Designing a nanobody against a DUF3024 domain-containing protein

Target, a DUF3024 domain-containing protein from Saprospirales: MKSKDIQKGTTPEQAHELLYKYHEFIRPPEEIRNKLDIGYSFDGRYIEFFEIRPDWTDKTIIRHHPYAKIRYVKAHGVWRLFWRRASGKWETYKPFPESSDLGDLLEVIDEDSYGCFKG

Starting nanobody, numbered sequentially along the chain: QVQLQESGGGLVQPGGSLRLSCAASGRLSGKNWMSWFRQAPGKEREFVAVALWSGDNTFYADSVQGRFTVSRDDAKNTVYLQMNSLKPEDTAVYYCAIEVRLPGYSKSYYWGQGTQVTVSA

The two are predicted to dock like this:
Amino acid sequence: MKSKDIQKGTTPEQAHELLYKYHEFIRPPEEIRNKLDIGYSFDGRYIEFFEIRPDWTDKTIIRHHPYAKIRYVKAHGVWRLFWRRASGKWETYKPFPESSDLGDLLEVIDEDSYGCFKG
Amino acid sequence: QVQLQESGGGLVQPGGSLRLSCAASGRLSGKNWMSWFRQAPGKEREFVAVALWSGDNTFYADSVQGRFTVSRDDAKNTVYLQMNSLKPEDTAVYYCAIEVRLPGYSKSYYWGQGTQVTVSA
Repeated sequence: MKSKDIQKGTTPEQAHELLYKYHEFIRPPEEIRNKLDIGYSFDGRYIEFFEIRPDWTDKTIIRHHPYAKIRYVKAHGVWRLFWRRASGKWETYKPFPESSDLGDLLEVIDEDSYGCFKG
Repeated sequence: QVQLQESGGGLVQPGGSLRLSCAASGRLSGKNWMSWFRQAPGKEREFVAVALWSGDNTFYADSVQGRFTVSRDDAKNTVYLQMNSLKPEDTAVYYCAIEVRLPGYSKSYYWGQGTQVTVSA
């Protein structure tokens, strides 16, 4: 059952399309992307989101500032959410650490109730 | 649907100031970005400023950085553009735009009708 299977969780294969749609959704307006953009990477296991900003003194230098990481744990069929501390260290996002539904974690990142994902 | 109305445009001398307002009628459901654009005769519409859904995140075109300030009042669904040290090159129709996040990873865009700003000696 297509709709029932979709509700059970997100597989890494399904994640590619969801991430594409989500990325289009969170990107700033095209007109400011030369000053701020959002990127992500996904290697089948780790998803990382980062802000993209040019260096103010040398605009040919592009800086990436990671702000969220999500790891797929195949053994349990779940995605685990991490946030980046000021030290640069990744830490489990204890308020909502995991979900079988990747969309749940993307929503948590967007709400950012505790200010952990936006600098 | 949401309708946007700009106000505050007019004629001003170089070095002067104007404050533009843009009020949204209707309900803005979800996070939104409020922006200002402008278009001079014979030119393409260009970005001026944006306030992301928190008023602390603002971005400006290089040509207005340090002279213009964008701000928002979420209780009134209103975005403002304070324009100081105005130059003849700032002469344009100024438009506000609102990009609203919607469920299902979709967006809606709303544009105002524009307000004329003329800077002349």

None of these binders was made or assayed; all structures and binding effects are predictions.

1. The first candidate carried L102->D in the binder's CDR3 and gave a predicted gain over the starting design, so it became the incumbent. Leucine had only grazed the target's F25, and aspartate did the same, so the contacts did not explain the gain. One possibility is that a position so little engaged with the target suited a polar side chain better than a hydrophobic one.

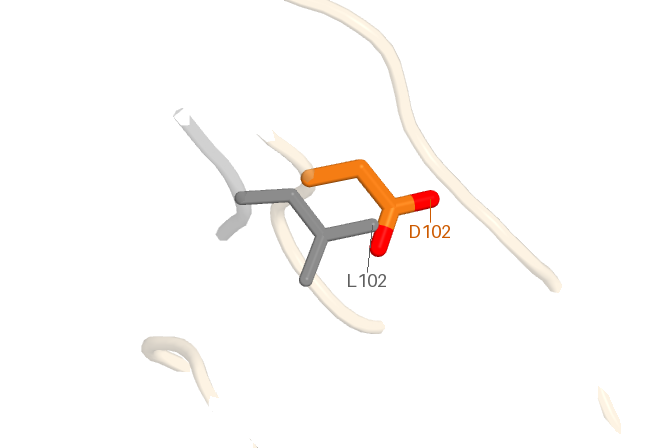
Close-up of L102->D, with the old side chain gray and the new one orange; target residues are blue in the close-ups, but none is near enough to be drawn here. Only one of the repeated predictions is pictured each time, with dashes for its possible hydrogen bonds; the text follows the consensus of the predictions, so the two can differ.

2. With S108->Y in CDR3, predicted affinity decreased, and serine was retained. Neither residue had a lasting contact with the target, but others in the loop changed partners. The binder's K107 lost its hydrogen bonds to the target backbone at F25 and R27. The binder's R101 took over those partners and gave up its salt bridge with the target's D110. The bulky tyrosine may have rearranged the loop.

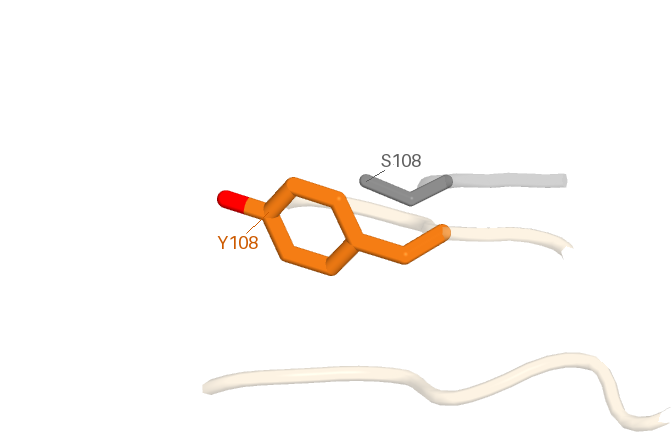
The S108->Y mutation, with no target residue close enough to be drawn.

3. Y105->H, also in CDR3, produced a large predicted loss and was dropped. Tyrosine had rested against L18, K21, Y22 and F25 on a target helix, whereas histidine reached only F25. Leucine, aromatic rings and the carbon chain of lysine together offer a largely nonpolar surface, which the smaller and more polar histidine ring probably covered poorly.

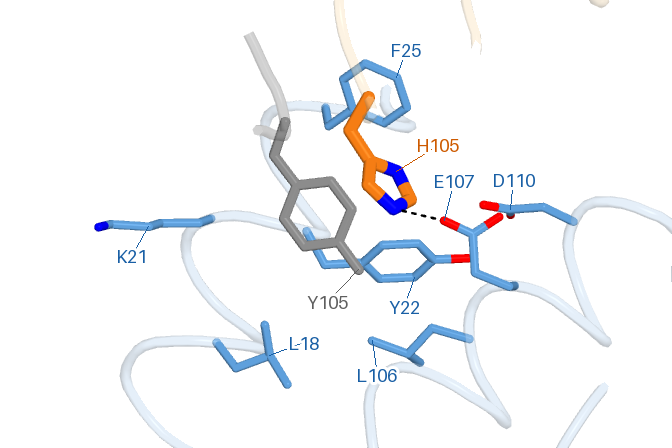
Y105->H, shown with target residues L18, K21, Y22, F25, L106, E107 and D110.

4. The candidate with Y105->F was more likely to bind, by the model, and replaced the incumbent. Phenylalanine kept tyrosine's contacts with the target's L18, K21, Y22 and F25 and added its L106 and E107. Elsewhere, the binder backbone gained hydrogen bonds from Y60 to the target's K35 and from G104 to the target's K21, while the binder's D62 lost its salt bridge with K35. Phenylalanine is tyrosine without the hydroxyl, and removing that polar group plausibly let the ring settle more fully into the hydrophobic patch.

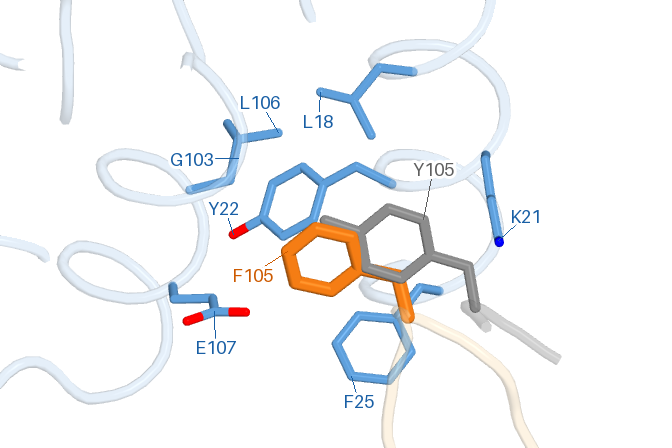
Y105->F among target residues L18, K21, Y22, F25, G103, L106 and E107.

5. N32->R in CDR1 lowered predicted affinity sharply and was not kept. Neither asparagine nor arginine touched the target consistently. The adjacent binder residue, W33, came away from the target's I32, and framework residue F37 came away from the target's E31, although the binder's D62 regained its salt bridge. A long, charged side chain may have disturbed how CDR1 presented W33, but no direct contact accounted for so large a loss.

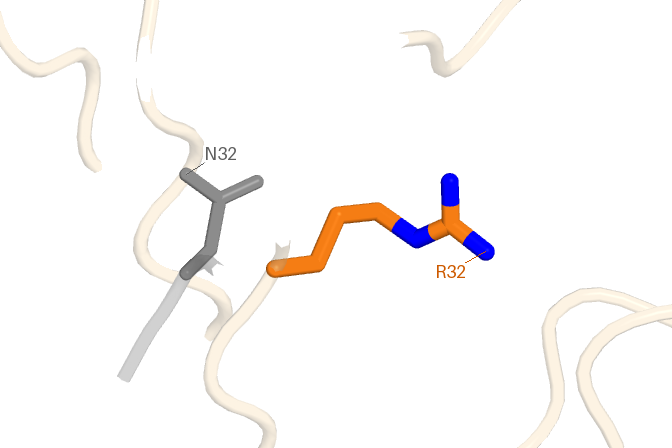
The N32->R mutation, with no target residue near enough to appear.

6. D102->K in CDR3 left predicted affinity essentially unchanged, and the incumbent kept its aspartate. Lysine, like aspartate, merely brushed the target's F25. Since reversing the charge made no clear difference, the earlier gain at this position probably did not depend on a negative charge. A preference for a polar residue over leucine would fit both results.

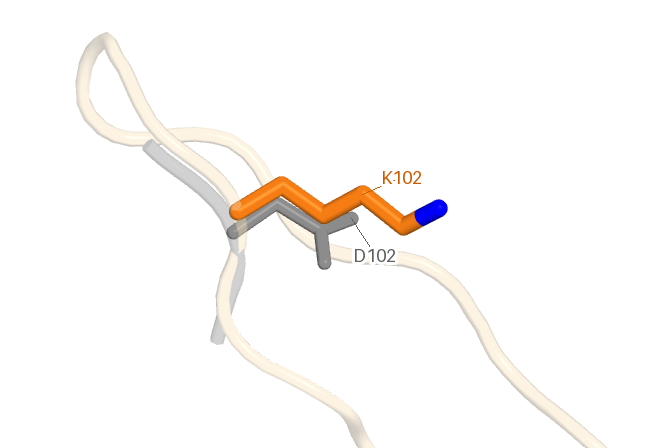
The D102->K mutation, with no target residue within drawing range.

7. A large predicted loss followed E99->W in CDR3, so glutamate stayed. It had lightly touched R27 and P29 in a target loop, and tryptophan pressed against P29. New contacts appeared, including a salt bridge from the binder's K31 to the target's D112. However, the binder's F47 and F59 parted from the target's E31 and I32, respectively, and the binder's G104 lost its hydrogen bond to the target's K21. The large indole ring seems to have made room for itself at the expense of the surrounding fit.

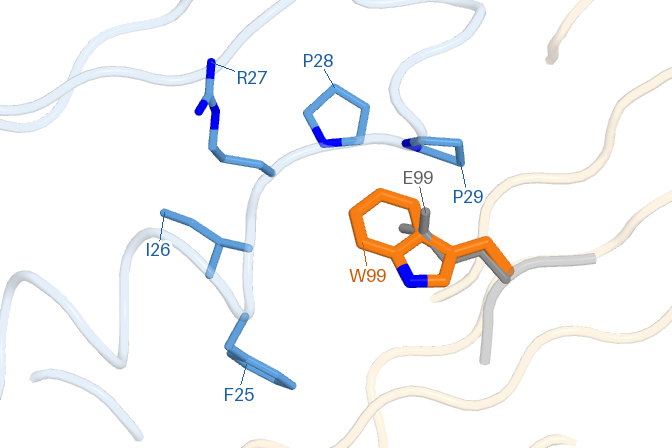
E99->W with target residues F25, I26, R27, P28 and P29, the old binder laid onto the new pose.

8. F105->V made the nanobody far less likely to bind, by the model, and was discarded. Phenylalanine had spanned the target's L18, K21, Y22, F25, L106 and E107. With valine, the binder could not be placed reliably on the target, so there were no new contacts to interpret. Valine is hydrophobic but short and branched, which suggests that this patch required reach or a broad surface as well as nonpolar character.

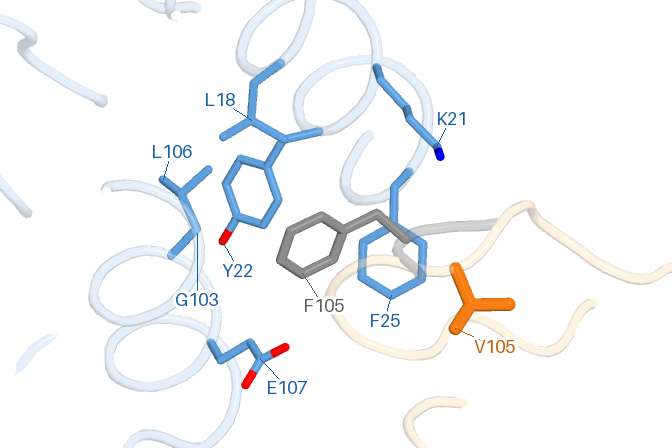
F105->V laid onto the earlier design's pose, with target residues L18, K21, Y22, F25, G103, L106 and E107.

9. The next candidate combined K31->H in CDR1 with R101->F in CDR3; it gave a predicted loss, and neither mutation was carried forward. Lysine had donated a hydrogen bond to the target backbone at D110, whereas histidine lay against the target's E111 and bonded to the backbone there. Phenylalanine preserved arginine's contact with the target's F25 but could not replace its salt bridge with D110. The binder also shifted, its G104 exchanging a hydrogen bond with the target's K21 for one with E107. Losing the hold on D110 was a plausible cause, but the effect could not be assigned to either mutation alone.

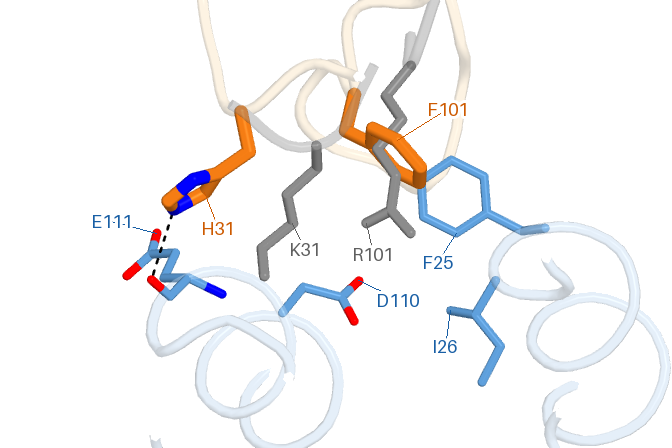
R101->F and K31->H, shown with target residues F25, I26, D110 and E111.

10. Predicted affinity fell steeply with R101->I, and the incumbent stood. Arginine had both leaned on the target's F25 and paired with the acidic D110, while the isoleucine variant yielded no trustworthy binding arrangement. Arginine's long carbon chain and charged tip suit a site where an aromatic ring lies near a carboxylate. Isoleucine lacks the length and the charge, and the phenylalanine of the previous candidate may have been less damaging because it still reached F25.

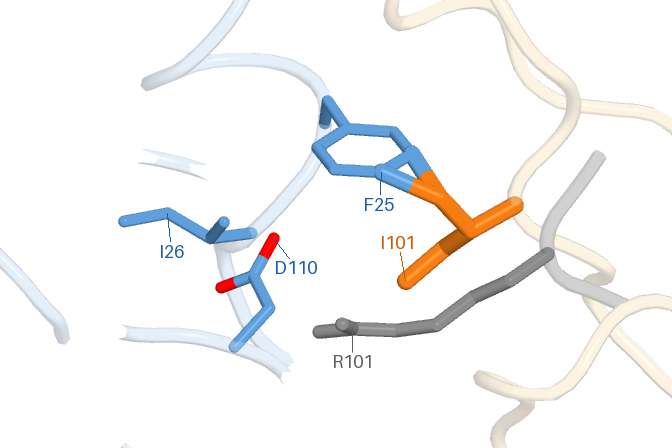
R101->I beside target residues F25, I26 and D110.

11. K31->Q in CDR1 brought a predicted loss and was set aside. Lysine's hydrogen bond to the backbone of the target's D110 gave way to a glancing touch. The binder's W33 also lost contact with the target's I32, though the binder's D62 recovered its salt bridge with the target's K35. Glutamine can donate hydrogen bonds, but it is shorter and neutral, and lysine's reach and charge probably better suited the target's acidic stretch of D110, E111 and D112.

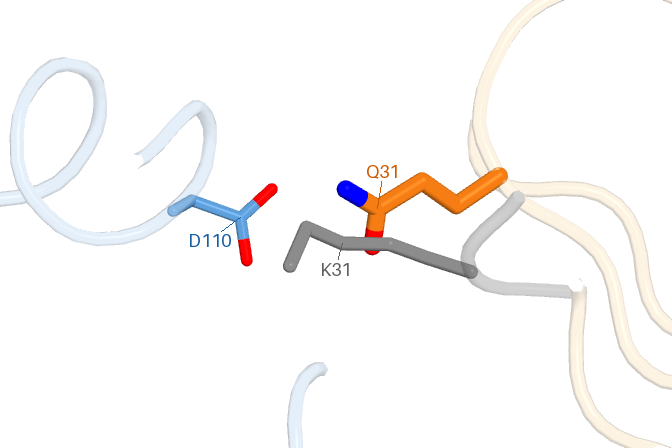
K31->Q beside the target's D110.

12. By the model, the candidate with K31->V was less likely to bind, and lysine was again retained. Valine had no persistent contact with the target, so the hydrogen bond to D110 disappeared. The binder's W33 also drew away from the target's P28 and I32, and the binder's K107 lost its bond to the target backbone at R27. Together with the glutamine result, this pointed to a need for a long, positively charged donor at position 31.

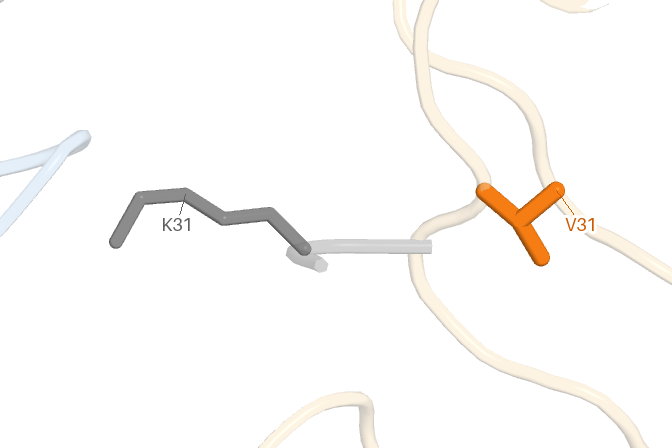
K31->V, with the old binder laid onto the new pose and no target residue close enough to be drawn.

13. K107->S in CDR3 caused a large decrease in predicted affinity and was rejected. Lysine had lain along the target's F25 and formed hydrogen bonds to the backbone of E24, F25 and R27, whereas serine scarcely reached F25. The binder's W33 moved from the target's I32 onto I26 and R27. Backbone carbonyls are often exposed where a helix ends in a loop, and a lysine ammonium group can cap them. Serine was presumably too short for that role, as well as uncharged.

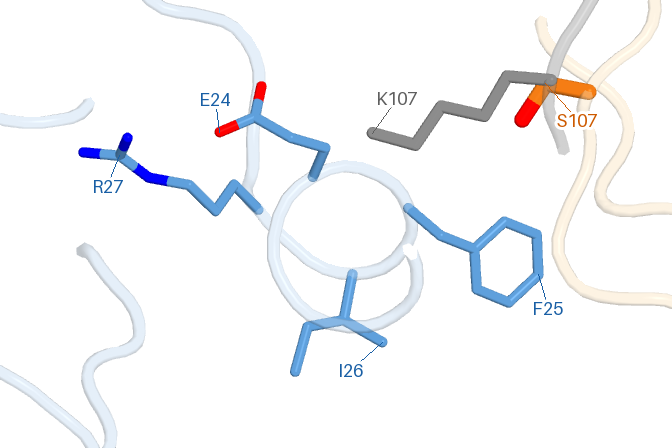
K107->S with target residues E24, F25, I26 and R27.

14. M34->V in CDR1 and S106->T in CDR3 together gave a predicted gain, and both entered the incumbent. Position 34 had no regular contact with the target before or after. Serine at 106 had grazed the target's F25, and threonine grazed K21 as well. In CDR2, the binder's N57 gained a contact with the target's L36. Both new side chains branch at the beta carbon and might have steadied their loops, but the contacts offered little explanation, and neither mutation was tried alone.

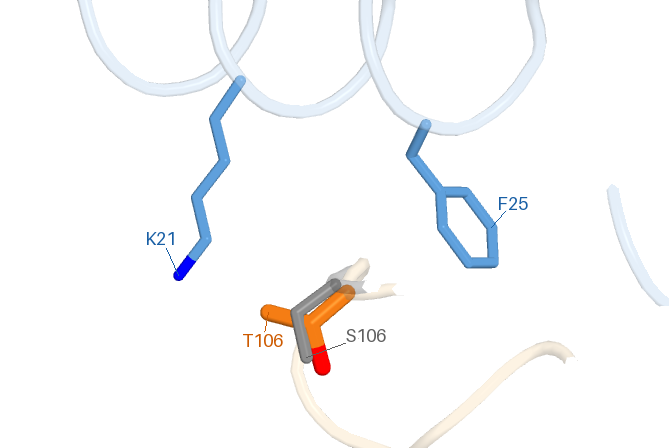
S106->T beside target residues K21 and F25.

15. With F105->R, predicted affinity decreased, and phenylalanine stayed. In the incumbent, the ring contacted the target's L18, Y22, F25, L106 and E107. Arginine kept only F25 from that set and added a hydrogen bond to the target backbone at G103, while the binder's G104 lost its bond to the target's K21. Arginine's length and new bond may explain why this loss was milder than those with histidine or valine, but a charged group apparently could not replace a nonpolar ring here.

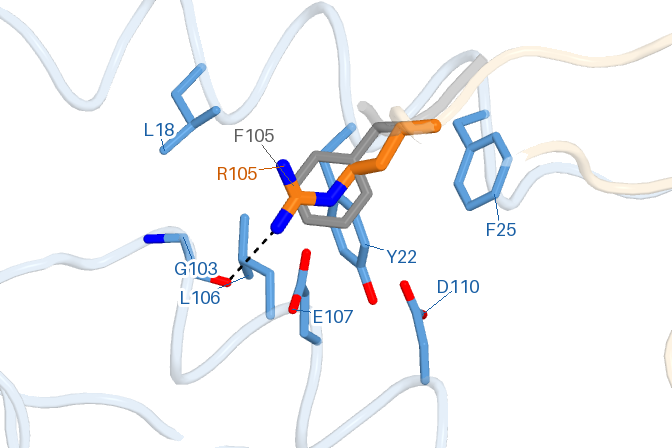
F105->R among target residues L18, Y22, F25, G103, L106, E107 and D110.

16. V50->R in CDR2 left the candidate much less likely to bind, by the model, and valine was kept. Valine had sat against the target's I32, whereas arginine contacted its P29. The binder's W33 lost the target's P28 and L36, and the binder's N57 also lost L36. A compact hydrophobic residue is a natural partner for isoleucine, and the long, charged replacement probably crowded the nearby side chains that held this target loop.

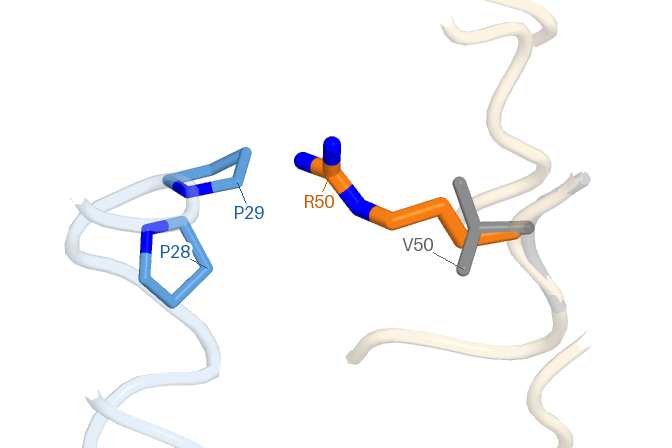
V50->R with target residues P28 and P29, the old binder laid onto the new pose.

17. G104->D in CDR3 made no appreciable difference to predicted affinity, and the incumbent kept its glycine. The hydrogen bond to the target's K21 survived, as it came from the binder's backbone and needed no particular side chain. The binder's K31 gained a bond to the target backbone at E111. Aspartate thus appeared to be tolerated, but placing an acid near K21 produced no salt bridge.

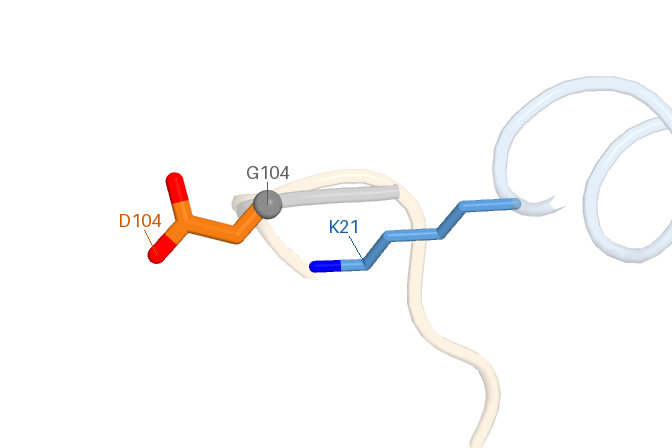
G104->D beside the target's K21.

The best design overall was candidate 14, which carried L102->D, Y105->F, M34->V and S106->T. It showed a large predicted gain over the starting nanobody, and its interface was modelled with confidence.

Final sequence: QVQLQESGGGLVQPGGSLRLSCAASGRLSGKNWVSWFRQAPGKEREFVAVALWSGDNTFYADSVQGRFTVSRDDAKNTVYLQMNSLKPEDTAVYYCAIEVRDPGFTKSYYWGQGTQVTVSA

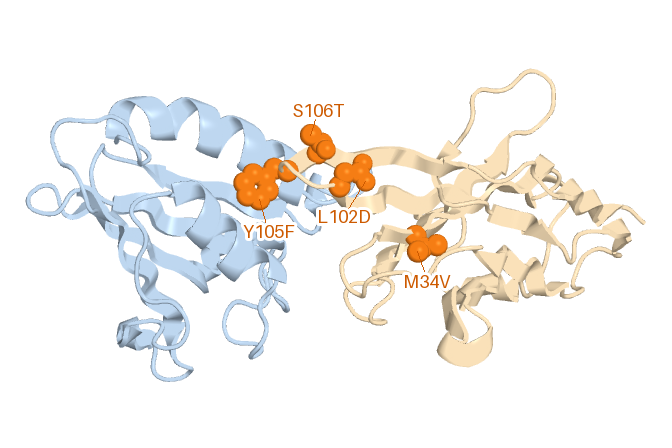
The whole final complex, with the target pale blue, the binder pale orange and the side chains that differ from the start as orange spheres.

Against this target, the predictions favored a CDR3 gathered around the target's F25. Binder position 105 did best with a nonpolar aromatic ring covering the target's L18, Y22, F25 and L106: phenylalanine surpassed tyrosine, and histidine, valine and arginine all brought predicted losses. Long, positively charged side chains were favored at the binder's K107, for the target backbone at E24, F25 and R27; at R101, for the target's F25 and the D110 carboxylate; and at K31 in CDR1, for the D110 backbone.

The target loop from P28 to L36 was held by the binder's aromatic W33, F37, F47 and F59, together with V50, N57 and the backbone of Y60. Of these, only position 50 was mutated, and compact valine was strongly preferred to arginine; the case for the others rested on modelled contacts alone. At the margins, the predictions favored either aspartate or lysine at binder position 102, favored V34 and T106 as a pair, and accepted glycine or aspartate at 104. They argued against replacing the basic residues at 31, 101 and 107 with shorter, neutral ones, and against bulky substitutions at 32, 99 and 108, even though the original residues at those last positions had little or no contact with the target.